Designing a minibinder against a bacterial RES domain-containing protein

The target was a bacterial RES domain-containing protein.

Target sequence: MSQTLWRIGTDAKAYTADDMSGTGAKLSGGRWNEVGVAVVYAATSRALACLETLVHLNAGGLPLNRFLVEIEVPPDIWTAASVADPATLDIGWDAEPAGRVSISFGSNWVSGNHSALLLVPSIVVPEEWNVLINPAHPDAGRISARKVRKWLYDPRLDRKSGP

Starting minibinder: DDEEEEREFRPLLAAFDDLLAAGNLDEVEVGLFNDPGEPPIYQVRAGDRYLPVTAERYYAMLRRYDRALAAQ

Predicted complex (target, then binder):
Amino acid sequence: MSQTLWRIGTDAKAYTADDMSGTGAKLSGGRWNEVGVAVVYAATSRALACLETLVHLNAGGLPLNRFLVEIEVPPDIWTAASVADPATLDIGWDAEPAGRVSISFGSNWVSGNHSALLLVPSIVVPEEWNVLINPAHPDAGRISARKVRKWLYDPRLDRKSGP
Amino acid sequence: DDEEEEREFRPLLAAFDDLLAAGNLDEVEVGLFNDPGEPPIYQVRAGDRYLPVTAERYYAMLRRYDRALAAQ
């Protein structure tokens, strides 16, 4: 069975929301990658992808310039995915801000290049999976992405809606 | 385009400062988003105007907001 993954992406000057080169993560680093390491972050559901974009705000507001991106993974690529099991990951993988445990694990997986995909636990919902995609893997060209629609956040998520 | 960003930013800053001076803190937003696989995204809204901004402008406007909030 093919697997669909989801990303809420943004249109930047250098790349579009459906970029599969991993340029955004390469520029900034992330929980699972060093600066300079290209990787695409995706989630196993639209709801999880959405939650992952919601971060602490100092004054509130909701993200703008976001798109729902559908990522289709052929069954053989999905079956071959590596898994970072939360039961065996070293303590600190879920540190905030991200620490050496998770950053080194993901970066080593990219450099090892043994699979196109790595399933990683979500900090937000630890029982669920985010998925990393290594654009340098030979199978990455068989993974497709497309913008489905603009992603509009429900206004009730706006923190300024209190009292 | 740094020059285009400056042209767009000046009216936003003016509106932001006007809203703060009037005590309308609910009409402004200063947002930082840490989307997976993206550099930090800095965003400011003043009423109906909004723009992505540089980190430097974000923190400058956050300080303006925090001072206005502390003054009640």
């Amino acid at each position: 069975m093919s697997q669909t993954l989801w990303r809420i992406g943004t249109d930047a000057k250098a790349y579009t929301a459906d970029d599969m080169s991993g340029t955004g993560a390469k520029l900034s680093g992330g929980r699972w990658n060093e600066v300079g390491v290209a990787v695409v972050y995706a989630a196993t559901s639209r709801a999880l992808a959405c939650l992952e974009t919601l971060v602490h705000l100092n004054a509130g507001g909701l993200p703008l310039n976001r798109f729902l991106v559908e990522i289709e993974v052929p069954p053989d690529i999905w079956t071959a995915a590596s898994v970072a099991d939360p039961a065996t990951l070293d303590i600190g993988w879920d540190a905030e801000p991200a620490g050496r445990v998770s950053i080194s694990f993901g970066s080593n997986w990219v450099s090892g290049n043994h699979s196109a995909l790595l399933l990683v636990p979500s900090i937000v919902v630890p029982e669920e999976w985010n998925v990393l995609i290594n654009p340098a893997h030979p199978d990455a060209g068989r993974i497709s992405a497309r913008k489905v629609r603009k992603w509009l956040y429900d206004p009730r998520l706006d923190r300024k809606s209190g009292p | 385009d740094d020059e285009e960003e400056e042209r767009e930013f000046r009216p936003l800053l003016a509106a932001f400062d006007d809203l703060l001076a009037a005590g309308n803190l609910d009409e402004v937003e200063v947002g930082l988003f840490n989307d997976p696989g993206e550099p930090p995204i800095y965003q400011v809204r003043a009423g109906d105007r909004y723009l992505p901004v540089t980190a430097e402008r974000y923190y400058a406007m956050l300080r303006r907001y925090d001072r206005a909030l502390a003054a009640q």

Every structure below is a computed model of target and binder together, and every binding outcome is a prediction from those models rather than a measurement.

1. For binding to the target, L32→S with E38→D was predicted to be detrimental. Binder position 32, in the first strand, only grazed the target either way. In the following loop, D38 kept the glutamate's salt bridge to the target's R7 and hydrogen bonds to Y15 and S28, but lost its packing against T10 and Y15. Either mutation could have been responsible, and the starting design remained the incumbent.

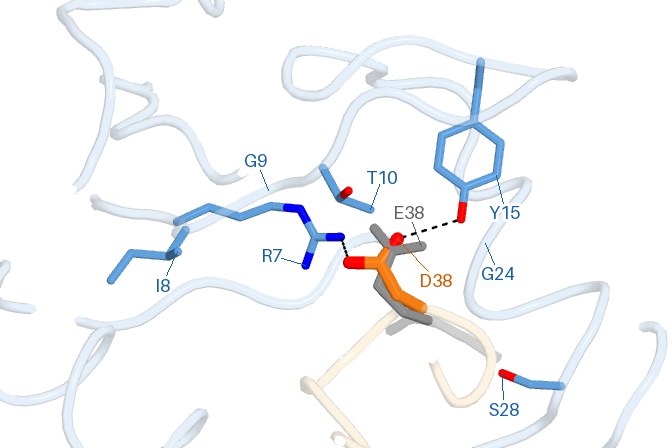
E38→D beside the target's R7, T10, Y15 and S28, with the old side chain gray, the new one orange and target residues blue. In every panel, a dashed line is a polar contact in that particular model; the text follows the consensus of the predictions, so the two can differ.

2. The P39→G variant's predicted affinity fell sharply. The loop proline had rested against the target's G24, L27 and S28, and with glycine the binder could not be placed reliably. Glycine has no side chain to pack and loosens a backbone that proline stiffens, and both effects may have mattered.

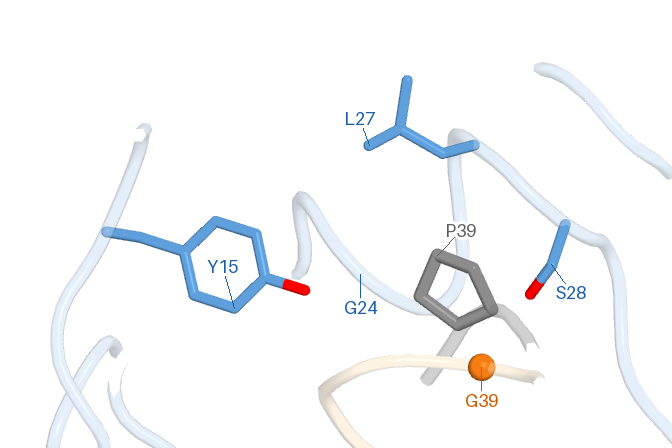
P39→G, laid onto the earlier design's pose, near the target's G24, L27 and S28.

3. With F33→Y, the models suggested, the binder might well hold the target just as before. In the first strand, F33 lay against the target's L57, L62 and P63. Tyrosine kept those contacts and added packing and a hydrogen bond at G61, while the binder's Q43 lost its bond to the target's L62. The hydroxyl seemed to fit without adding much, so F33 stayed.

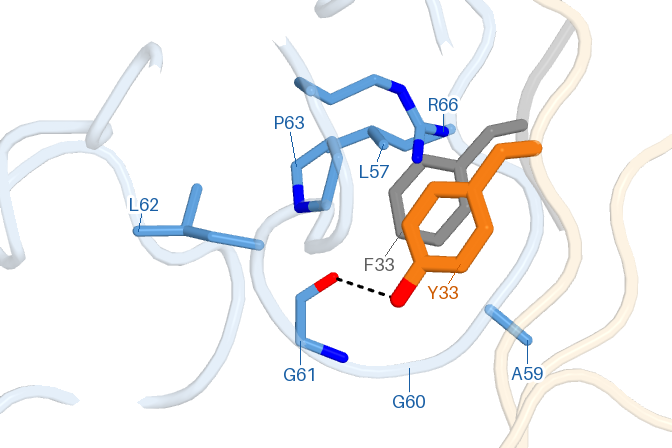
F33→Y among the target's L57, G61, L62 and P63.

4. When F33→R was introduced, the prediction was much looser binding. No convincing complex emerged. A flexible, charged side chain was presumably a poor substitute for an aromatic ring on the target's greasy L57, L62 and P63 patch.

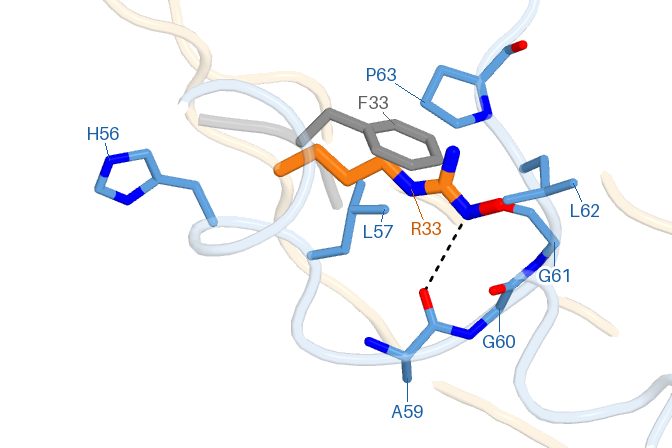
F33→R near the target's L57, L62 and P63.

5. It seemed that E38→D with P39→A left predicted affinity lower. The binder's D38 kept its polar contacts but no longer packed on the target's T10. A39 gained a backbone hydrogen bond to the target's Y15, yet of the proline's three packing partners it retained only L27. Thinner packing along this loop may explain the decline, though the two mutations could not be separated.

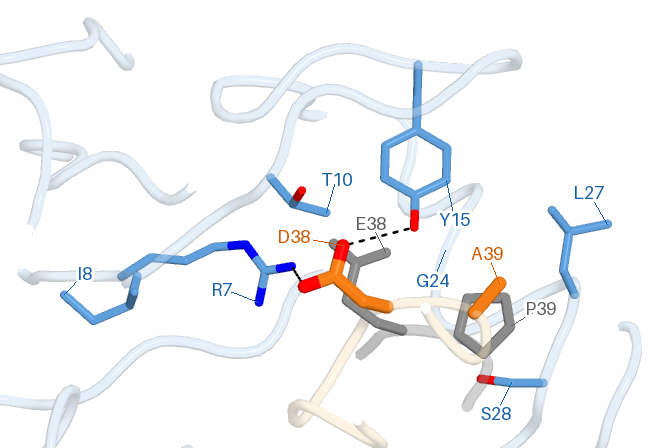
E38→D and P39→A near the target's R7, Y15, L27 and S28.

6. Q43→E was likely an improvement, according to the models. In the second strand, glutamine had packed on the target's L64 and hydrogen-bonded to the backbone of L62 and L64. Glutamate traded the L62 bond for one to N65 and formed a salt bridge with the target's R66, while the binder's Y50 picked up a hydrogen bond to the target's K150. Adding a complementary charge without changing length probably helped. This variant became the incumbent.

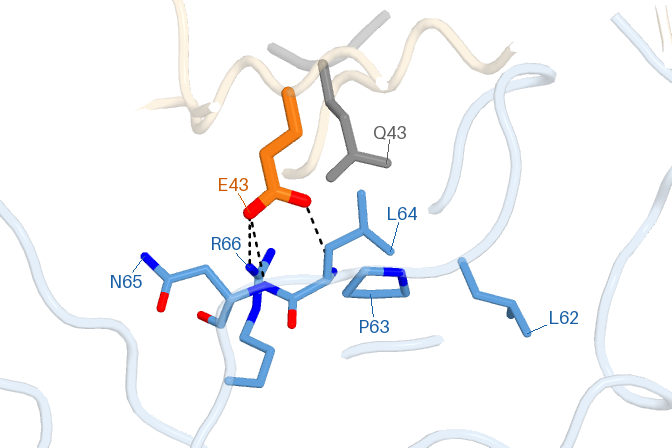
Q43→E beside the target's L62, L64, N65 and R66.

7. For binding to the target, F33→M with R45→H was predicted to be strongly detrimental. The binder no longer settled into a dependable position. Its R45, in the second strand, had only brushed the target's L64, whereas F33 had covered L57, G61, L62 and P63. That made the lost ring the more obvious suspect, though neither mutation was tested alone.

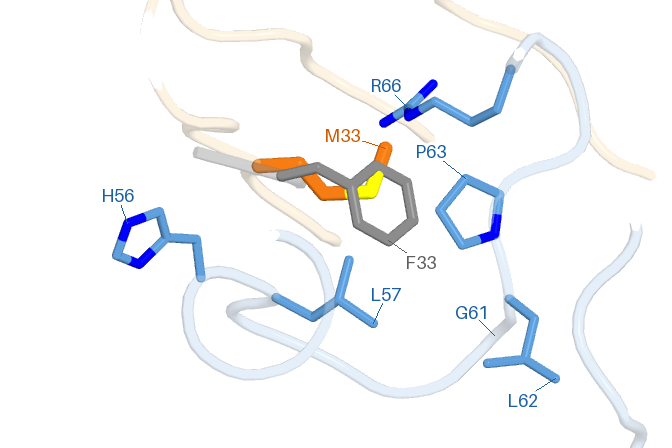
F33→M near the target's L57, G61, L62 and P63.

8. The E29→R, F33→L variant's computed affinity dropped steeply, and its placement on the target was uncertain. E29, in the first strand, had hydrogen-bonded to the backbone of the target's G61 while sitting near the like-charged D158. Reversing that charge might have looked attractive, but any effect was confounded with swapping the broad ring at binder position 33 for a smaller, branched side chain.

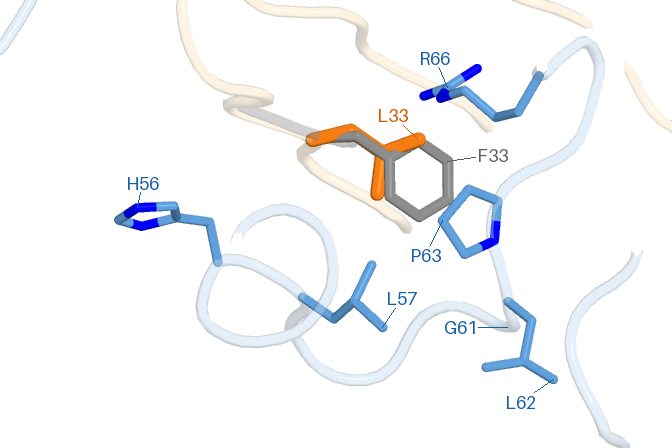
F33→L near the target's L57, G61, L62 and P63.

9. With F33→Y, now on the E43 incumbent, the binder was expected to bind about as avidly as before. Tyrosine preserved the ring's packing and hydrogen-bonded to the backbone of the target's G61 and L62, while the binder's P39 slipped off the target's L27. Again, extra hydrogen bonds brought no clear gain, and phenylalanine was kept.

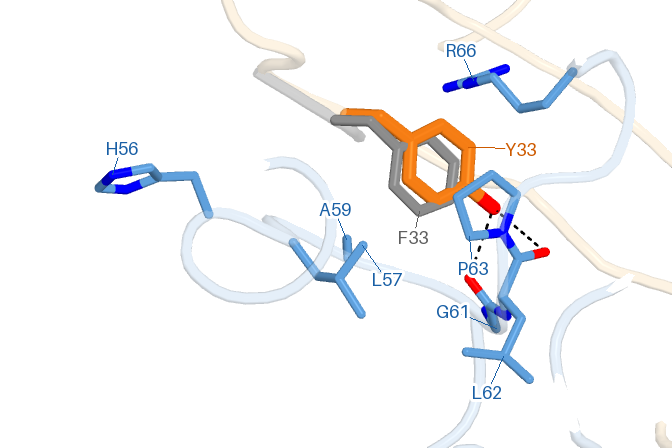
F33→Y against the target's L57, G61, L62 and P63.

10. Introducing D35→Q gave far looser predicted binding. This loop aspartate had packed on the target's T53 and formed a salt bridge with R66. Glutamine still touched T53 and reached the backbone of I8, but offered R66 only a neutral hydrogen bond. The binder's P36 also came away from the target's T53, and Y50 lost its bond to K150. Both the missing charge and the added length may have hurt.

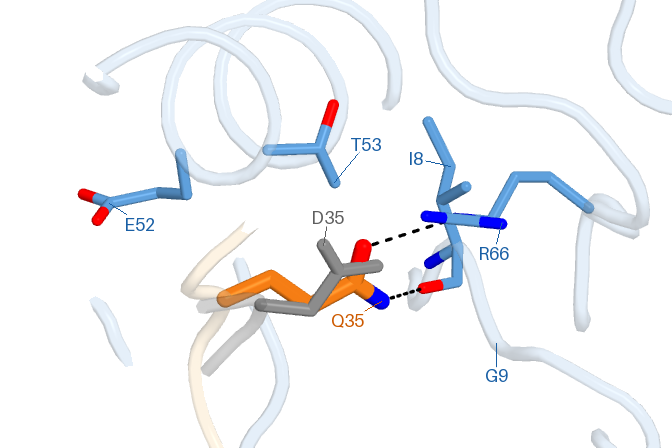
D35→Q beside the target's I8, T53 and R66.

11. V30→R with P39→E appeared to leave modelled affinity far lower. No trustworthy binding arrangement was found. V30, in the first strand, had made a backbone hydrogen bond with the target's G60, and P39 had packed against G24, L27 and S28. The result fitted a preference for proline at binder position 39, but the arginine could also have contributed.

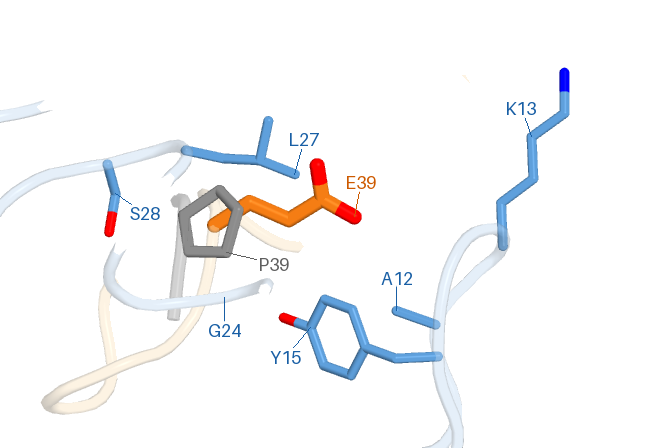
P39→E near the target's Y15, G24, L27 and S28.

12. G31→L with I41→W was likely a major setback for predicted binding. The binder's G31, in the first strand, had skimmed the target's G60, and its I41, in the second, had packed against T10 and R66. Both replacements added bulk, so crowding was plausible, but the modelled complex was too uncertain to show where.

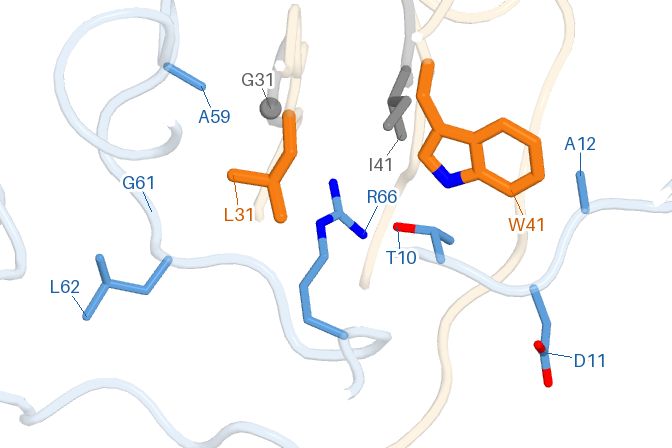
I41→W and G31→L near the target's T10, A59, G61 and R66.

13. For binding to the target, E29→Q with E38→D was predicted to be beneficial. Neutral Q29 removed the like-charge pairing with the target's D158, packed on G61, L64 and P163, and hydrogen-bonded to the backbone of L62 instead of G61. D38 held on to the target's R7, Y15 and S28 but gave up packing. The new contacts pointed toward Q29, although no variant isolated it. Both mutations were carried into the new incumbent.

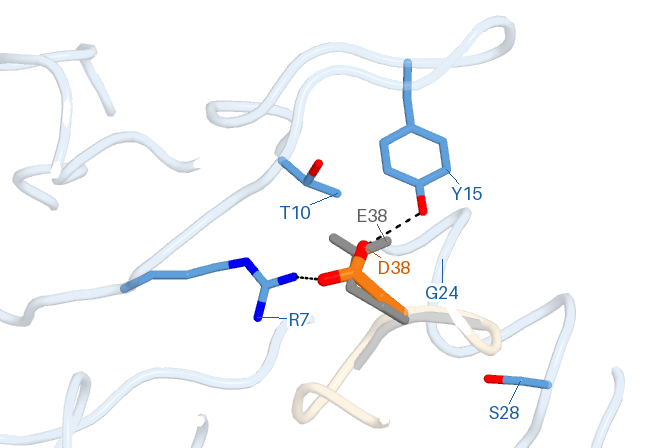
E38→D beside the target's R7, T10, Y15 and S28.

14. The D35→E variant's predicted affinity decreased. Glutamate kept both the salt bridge to the target's R66 and the packing on T53, so charge alone was not enough. The binder's P36 again lost T53, while Q29 lost the target's G61 and R45 lost L64. One extra methylene may have nudged the loop out of its best fit.

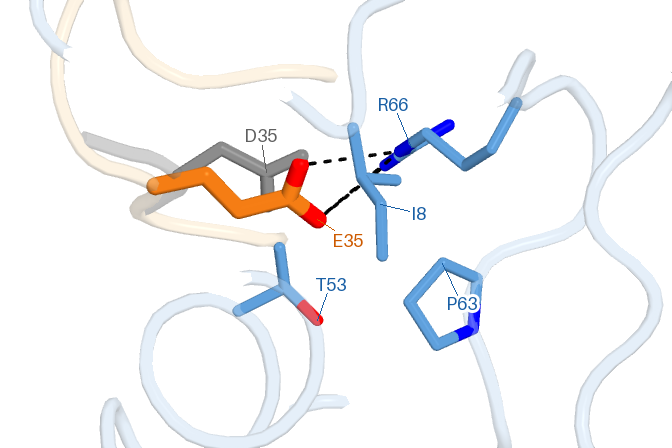
D35→E beside the target's T53 and R66.

15. With E43→D, the binder was predicted to bind much less avidly. Aspartate retained the salt bridge to the target's R66 and both contacts with L64, losing only the hydrogen bond to the N65 backbone. Shorter reach may have strained the remaining interactions, but the contacts did not explain so large a drop.

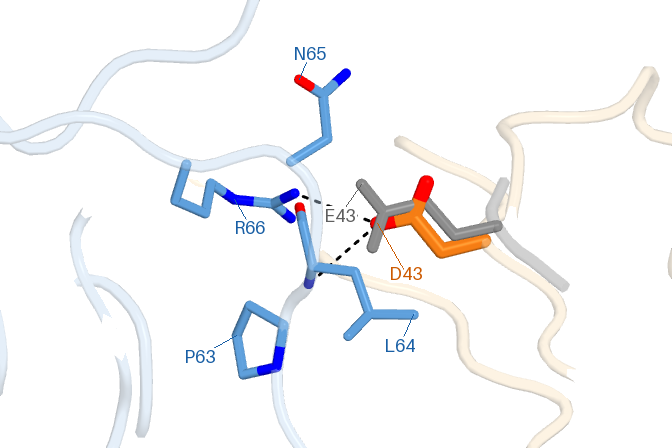
E43→D beside the target's L64, N65 and R66.

16. When L32→S and D35→Q were introduced together, the models showed looser binding. The binder's S32 exchanged leucine's packing on the target's N58 for added hydrogen bonds to N58 and A59. Q35 once more lacked the salt bridge to the target's R66, and the binder's P36 left T53. This echoed step 10, though the milder decline, measured against a different incumbent's prediction, could not be credited to serine.

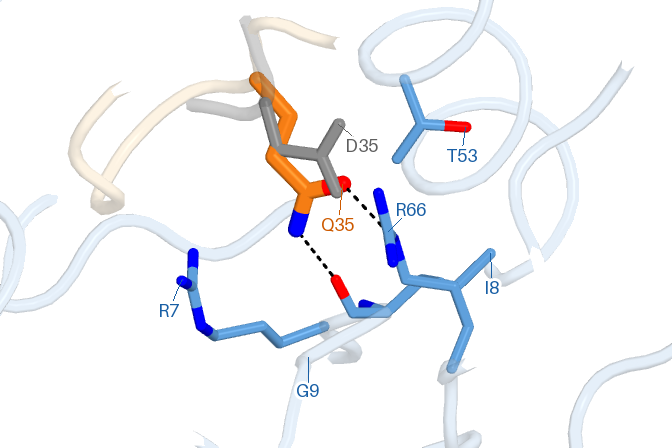
D35→Q beside the target's I8, T53 and R66.

17. E5→D with E43→Q seemed to leave computed affinity much lower. In the first helix, the shorter D5 lost the salt bridge to the target's K13. Q43 kept its hold on the target's L64 but lost the R66 salt bridge and the N65 hydrogen bond. Undoing step 6 probably accounted for some of the damage, with the share of E5→D unknown.

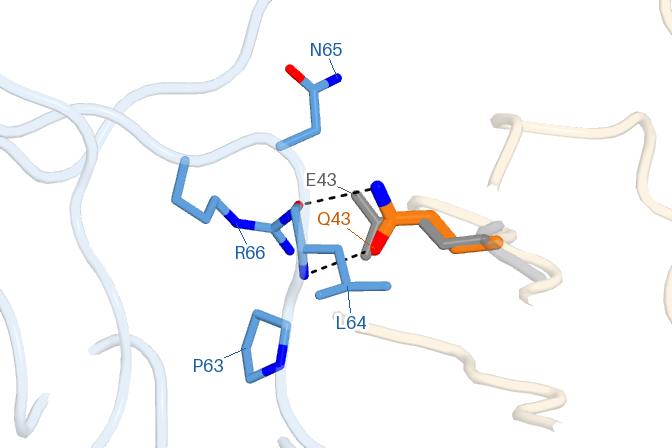
E43→Q beside the target's L64, N65 and R66.

18. P52→Q was likely a wash in the models. This third-strand proline had hardly met the target's N65, whereas glutamine hydrogen-bonded to T10 and the backbone of D11. Meanwhile the binder's Q29, I41 and E43 lost contacts with the target's G61, R66 and N65, respectively. Gains and losses may have cancelled, and the incumbent stood.

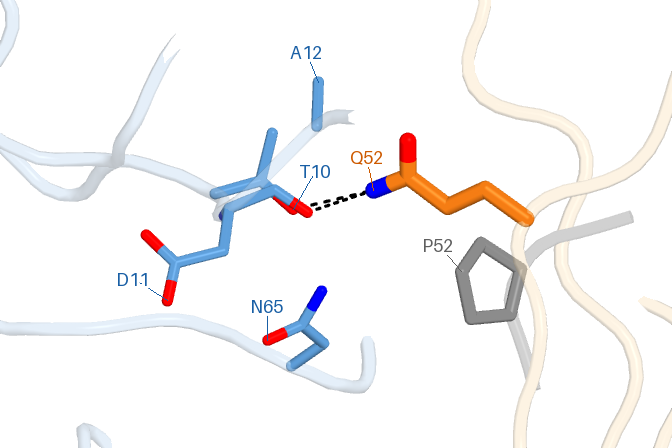
P52→Q near the target's T10, D11 and N65.

19. For binding to the target, F33→Y with D35→P was predicted to be detrimental. The binder's Y33 packed and hydrogen-bonded as in step 9. P35 gave up the salt bridge to the target's R66 and only grazed T53 and H56, and the binder's P36 lost T53 too. Since tyrosine alone had been neutral on earlier incumbents, proline was the likelier cause.

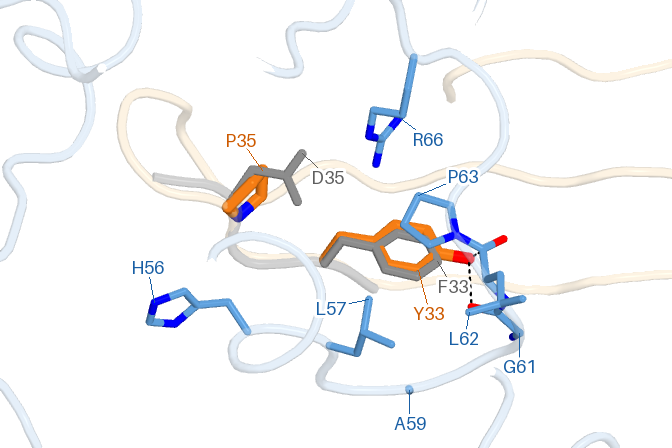
F33→Y and D35→P near the target's H56, L57, L62 and R66.

The best design overall was the incumbent from step 13, carrying E29→Q, E38→D and Q43→E. It had a confidently modelled interface and was predicted to bind far better than the starting design.

Final sequence: DDEEEEREFRPLLAAFDDLLAAGNLDEVQVGLFNDPGDPPIYEVRAGDRYLPVTAERYYAMLRRYDRALAAQ

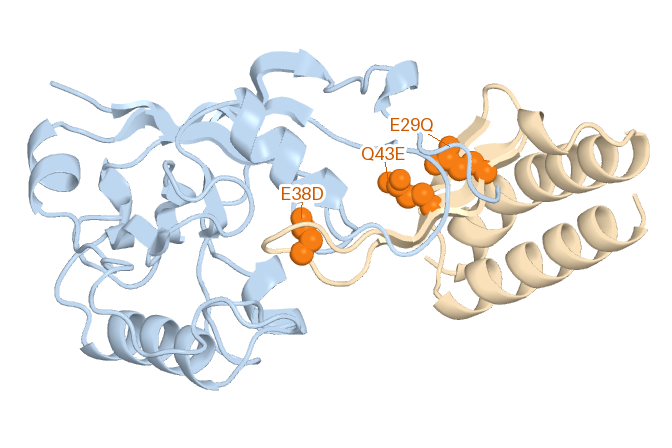
The final complex, with the target pale blue, the binder pale orange and side chains that differ from the start as orange spheres.

Against this target, the predictions favored an aromatic ring at binder position 33, phenylalanine or tyrosine, lying on the target's L57, L62 and P63. They favored two acids of particular lengths at the target's R66: aspartate at binder position 35 and glutamate at 43. In the binder's loop, they favored proline at 39 against the target's G24, L27 and S28, and the best design had an acid at 38 paired with R7. Neutral glutamine at binder position 29 looked well suited, although it was only tested alongside D38.

The models argued against removing the ring at 33 or the proline at 39, and against neutralizing or resizing the acids at 35 and 43. Evidence from paired mutations also suggested caution about adding bulk at binder positions 31 and 41 or shortening E5. Extra hydrogen bonds alone, as from Y33 or Q52, brought no clear predicted gain.